# Reshaping a nanobody against riboflavin kinase

The target is riboflavin kinase from Theria.

Target sequence: MRHLPYFCRGEVVRGFGRGSKQLGIPTANFPEQVVDNLPADISTGIYYGWASVGSGDVHKMVVSIGWNPYYKNTKKSMETHIIHTFKEDFYGETLNVAIAGYLRPEKNFDSLESLISAIQGDIEEAKKRLDLPEHLKLKEDNFFQVSKSNIMNGH

Starting nanobody, numbered sequentially rather than by an antibody scheme: EVKLVESGGGLVQPGGSLRLSCAASGFTYPPLLMGWYRQTPGKQRDLVADIITPKYIQYGDSVKGRFTISRDNTKNTVYLQMNSLKPEDTAVYYCAAERIFRSSVEYWGQGTQVTVSS

All structures and binding outcomes here are computed predictions, not measurements.

## Around the three CDR loops

Introduced into the starting binder, I52Y is a predicted setback for binding. The swap replaces a branched aliphatic side chain in CDR2 with a larger aromatic one. Neither version can be placed reliably on the target, so contacts cannot explain the loss. I52 stays.

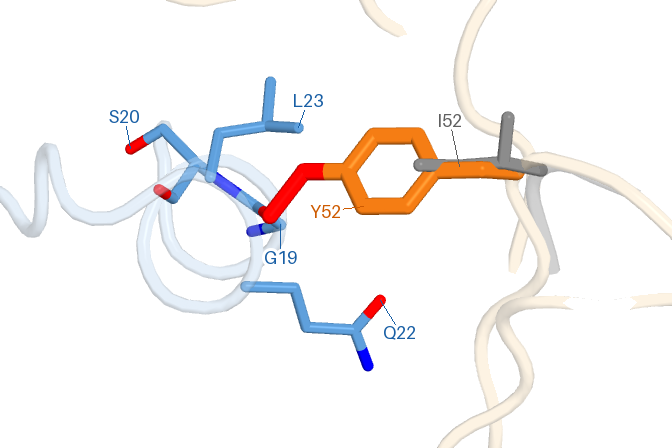
I52Y, with the old binder laid onto the new pose, showing the old side chain in gray, the new one in orange and target G19, S20, Q22 and L23 in blue. These views use one predicted model apiece and draw its polar contacts as dashes; only those that persist from model to model count as bonds in the text.

The next mutant, P31L+R102Y, is computed to neither help nor hurt binding. It removes a rigid proline from CDR1 and a positive charge from CDR3. The binder's position remains uncertain, and neither swap is kept.

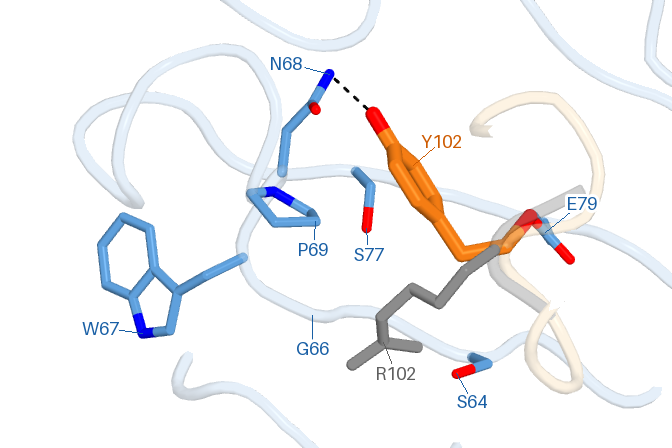
R102Y near target S64, G66, W67, P69 and E79.

In the modelled complex, the S103H variant binds about as favorably as the starting design. Trading a small hydroxyl for an imidazole ring in CDR3 yields no dependable pose, so S103 stays.

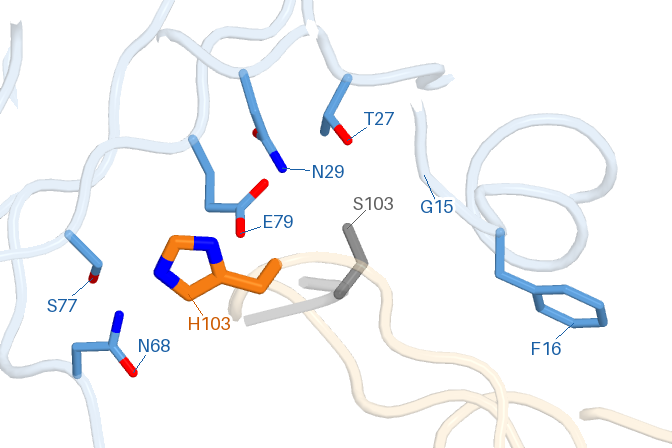
S103H near target F16, T27, N29 and E79.

R102H on its own is predicted to preserve affinity. Histidine is shorter than arginine and mostly uncharged, but there are no trustworthy contacts to compare. The swap is set aside.

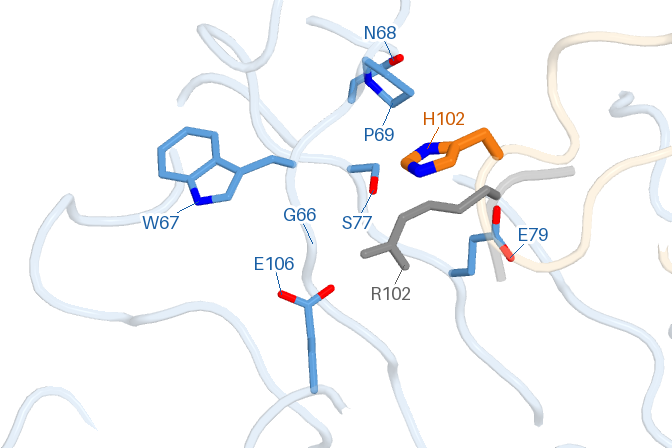
R102H near target G66, W67, S77, E79 and E106.

Adding L32I to the binder should make binding no different. This CDR1 swap moves a side-chain branch closer to the backbone. The pose is still unresolved, and the swap is not adopted.

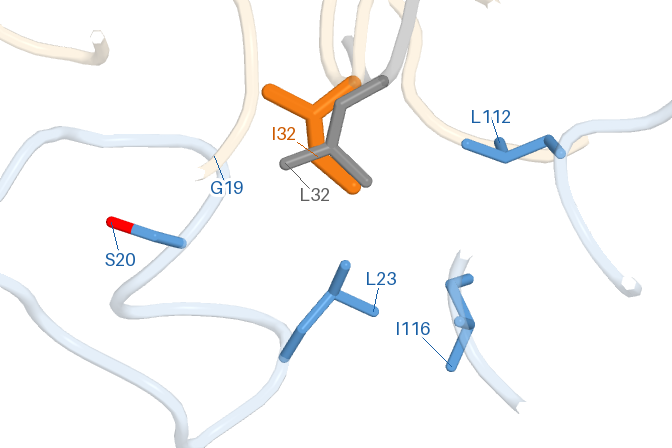
L32I near target G19, S20, L23 and L112.

Introduced together, I52L+Q58S are a neutral change for predicted binding. In CDR2, one swap reshapes a hydrophobic side chain and the other shortens a polar one. The binder again has no clear placement, and the start remains the best design so far.

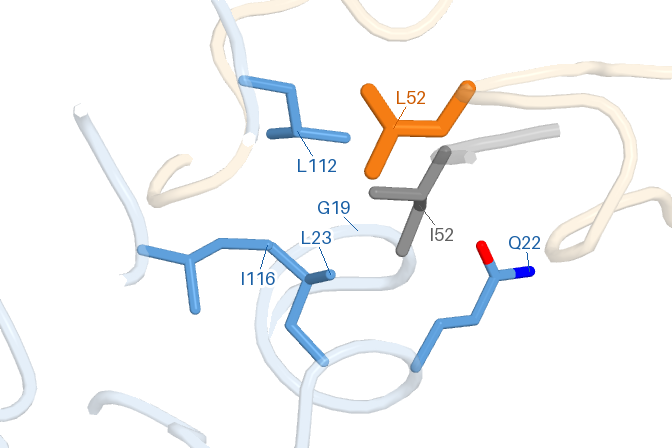
I52L near target G19, Q22, L23 and L112.

## CDR3 and the target's strands

The next swap is F101W, which is computed to help binding greatly. With phenylalanine, the binder has no reliable pose. With tryptophan it has one, and W101 rests against target V62, S64, E79 and H81 in the strands and T27 in a loop.

The larger indole ring probably fills this site more completely than a phenyl ring, anchoring CDR3. Because it is the only swap, it earns the credit. This mutant becomes the best design so far.

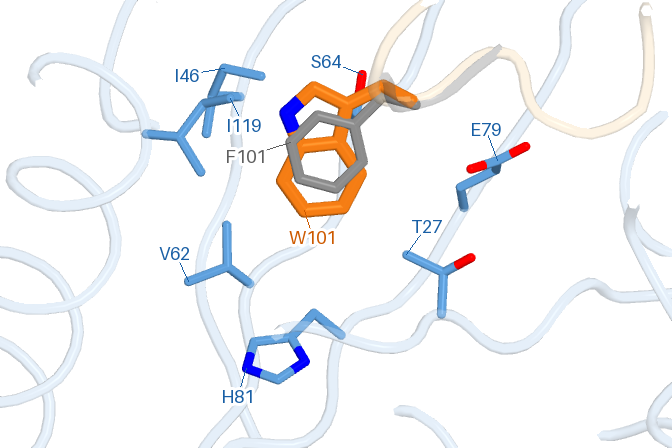
F101W among target T27, V62, S64, E79 and H81.

## The neighbors of W101 and the adjoining loops

Modelled with the target, I100L+R102T binds far less favorably than the best design so far. Beforehand, binder I100 sits against target helix residues S20, L115 and I119. Binder R102 hydrogen-bonds to target S64, touches G66 and forms a salt bridge with target E106.

The mutant has no dependable pose. Threonine lacks arginine's reach and charge, and leucine may fit the helices differently, but the two effects cannot be separated. Both swaps are dropped.

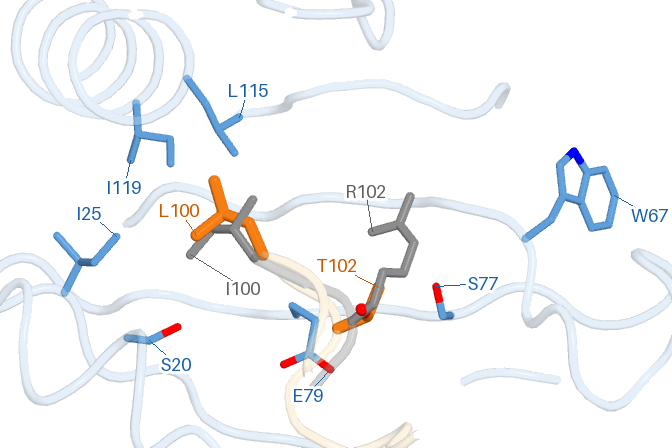
I100L+R102T with target S20, W67, E79, L115 and I119.

Y29W+I100S is predicted to lower affinity sharply. Binder Y29 in CDR1 lies against target F109 and L115, sharing the latter with binder I100. After the swaps, the binder's placement is uncertain. Serine removes much of the nonpolar surface at position 100, while tryptophan may crowd position 29. Either could disturb this hydrophobic cluster, and neither is kept.

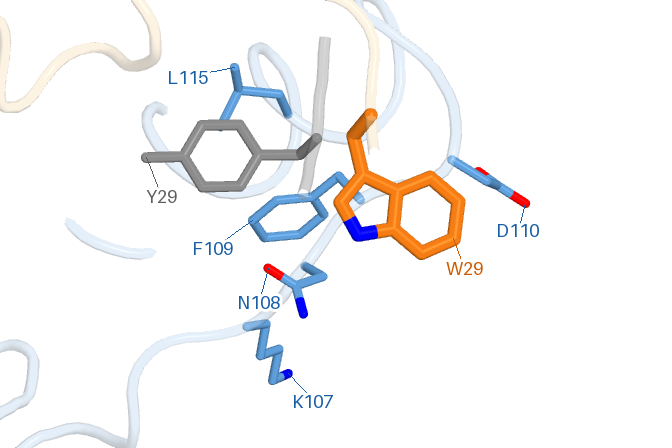
Y29W near target N108, F109, D110 and L115.

Adding D50Y+R102L should make binding much weaker. Both original residues form salt bridges: binder D50 in CDR2 with target R18, and binder R102 with target E106. Their uncharged replacements can form neither, and the mutant lacks a reliable pose. Lost charge pairing is a plausible cause, though each swap's share is unknown. The pair is discarded.

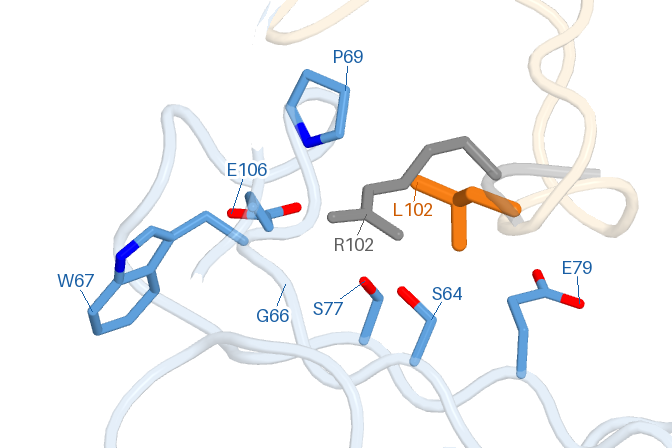
R102L near target S64, G66, W67 and E106.

Introduced into the best design so far, E98Y+R102H is a major predicted setback. Binder E98 touches target F16 and G17 and hydrogen-bonds to the backbone of R18 and G19. A carboxylate suits such a spot at the start of a helix, where backbone NH groups are often free.

The mutant cannot be placed with confidence. Tyrosine probably cannot reproduce those bonds, and histidine is unlikely to keep the salt bridge of R102. The earlier neutral result for R102H does not clear it, since that binder had no well-defined interface to lose. The design still carries only F101W.

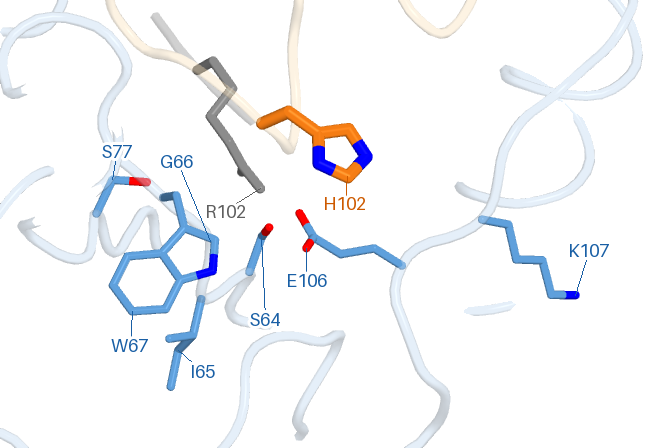
R102H, with the variant laid onto the earlier design's pose, near target S64, G66, W67 and E106.

## CDR1 and the target's helices

Evaluated now alongside W101, L32I is computed to help binding. Binder L32 contacts target G19, S20 and L23, and isoleucine keeps these while also reaching L112. Elsewhere, binder T28 gains a backbone-to-backbone hydrogen bond with target F109, and binder E98 gains packing against target G19 and a bond to the S20 backbone. In exchange, binder T53 leaves target L112 and binder R102 loses its bond to target S64.

The new branching seems to seat CDR1 better against the helices. The same swap was neutral earlier, which suggests that fine changes of shape count only once the binder is anchored. F101W+L32I is now the best design so far.

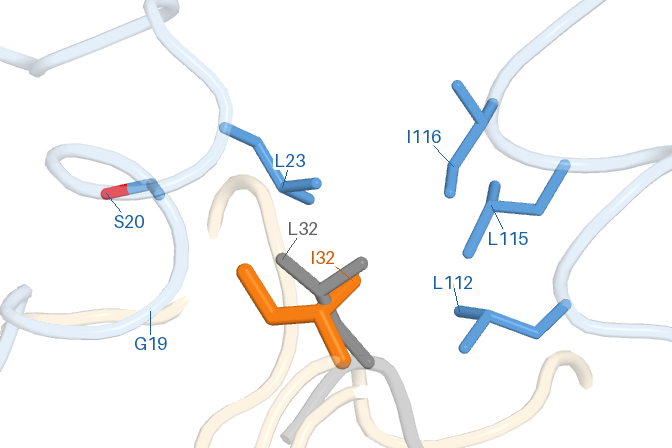
L32I with target G19, S20, L23, L112 and L115.

## CDR3 and the target loop around P69

In the modelled complex, R102Y+Y107L binds far less favorably than the best design so far. Tyrosine at binder position 102 keeps the hydrogen bonds to target E79 and the W67 backbone, and it lies against W67, P69 and S77. However, it gives up the contact with target G66 and the salt bridge with target E106. At binder position 107, leucine touches target Y70 where tyrosine touched P69.

Binder W101 also changes partners, losing target H81 while gaining I119 and a backbone hydrogen bond to E79. The new contacts apparently do not make up for the lost charge, the lost ring at position 107, or both. Neither swap is kept.

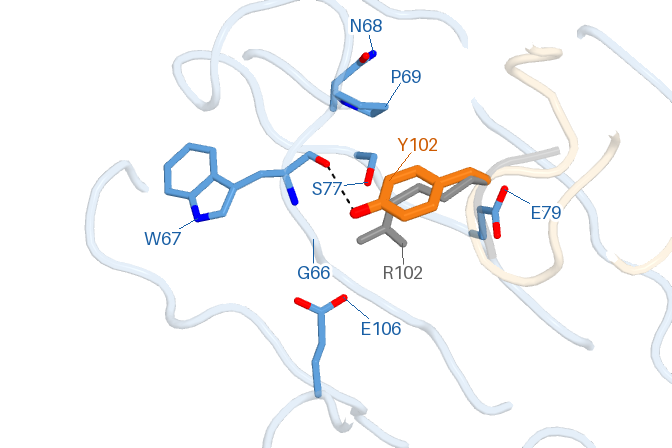
R102Y with target W67, P69, S77, E79 and E106.

## The edges of the interface

Y56G is predicted to preserve affinity. Binder Y56 in CDR2 leans on target Q22, whereas glycine makes no lasting contact. Binder L33 and I52 lose target G19 and L23 respectively, while binder T53 gains L112 and W101 gains I119. Binder P30 moves from target F109 to D110. These changes may offset one another. The ring appears dispensable, but removing it brings no gain, so Y56 stays.

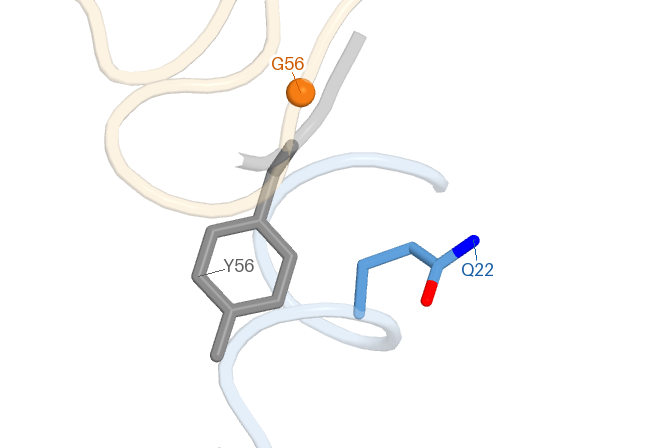
Y56G beside target Q22.

Adding P54E+R99L should make binding tighter. Neither position 54 in CDR2 nor position 99 in CDR3 holds a steady contact with the target, before or after, so direct contacts do not explain the gain. Elsewhere, binder framework residue V2 now meets target P69 and Y70, and binder R102 regains its bond to target S64. Binder I32 loses target G19 and S20, and binder S103 loses a hydrogen bond to target T27.

An indirect effect on loop shape or overall charge is possible, but neither swap can be credited alone. Both are carried forward.

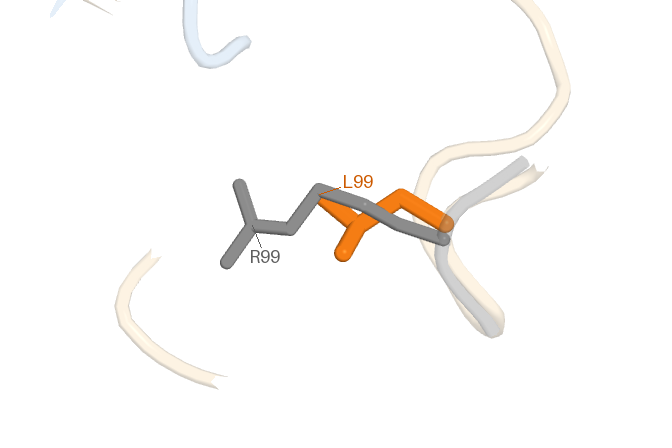
R99L, with no target residue close enough to be drawn.

## The whole interface

The best design overall carries L32I+P54E+R99L+F101W. It is predicted to bind far better than the start, with a confidently modelled interface.

Final sequence: EVKLVESGGGLVQPGGSLRLSCAASGFTYPPILMGWYRQTPGKQRDLVADIITEKYIQYGDSVKGRFTISRDNTKNTVYLQMNSLKPEDTAVYYCAAELIWRSSVEYWGQGTQVTVSS

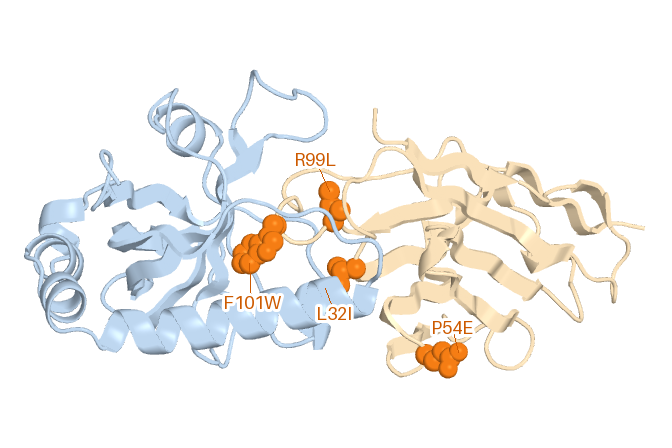
The final complex, with the target in pale blue, the binder in pale orange and side chains that differ from the start as orange spheres.

The predictions favor, above all, tryptophan at binder position 101, set against target T27, V62, S64, E79 and H81. With that anchor present, they prefer isoleucine to leucine at position 32, next to target L23 and L112. Binder Y29 and I100 supply further hydrophobic packing across target F109, L115 and I119.

The favored design also matches the target's polar groups. Binder E98 offers a carboxylate to the backbone of target R18 through S20, binder D50 pairs with target R18, and binder R102 pairs with target E106. Support for these residues, as for Y29 and I100, comes from contacts and paired swaps, so their individual importance is uncertain. Away from direct contact, E54 and L99 are favored as a pair.

The predictions argue against trading those charged contacts for neutral or aromatic side chains, or disturbing the cluster around Y29 and I100. Above all, they favor keeping arginine at position 102: with W101 in place, every pair of swaps that removes it is expected to bind far more weakly.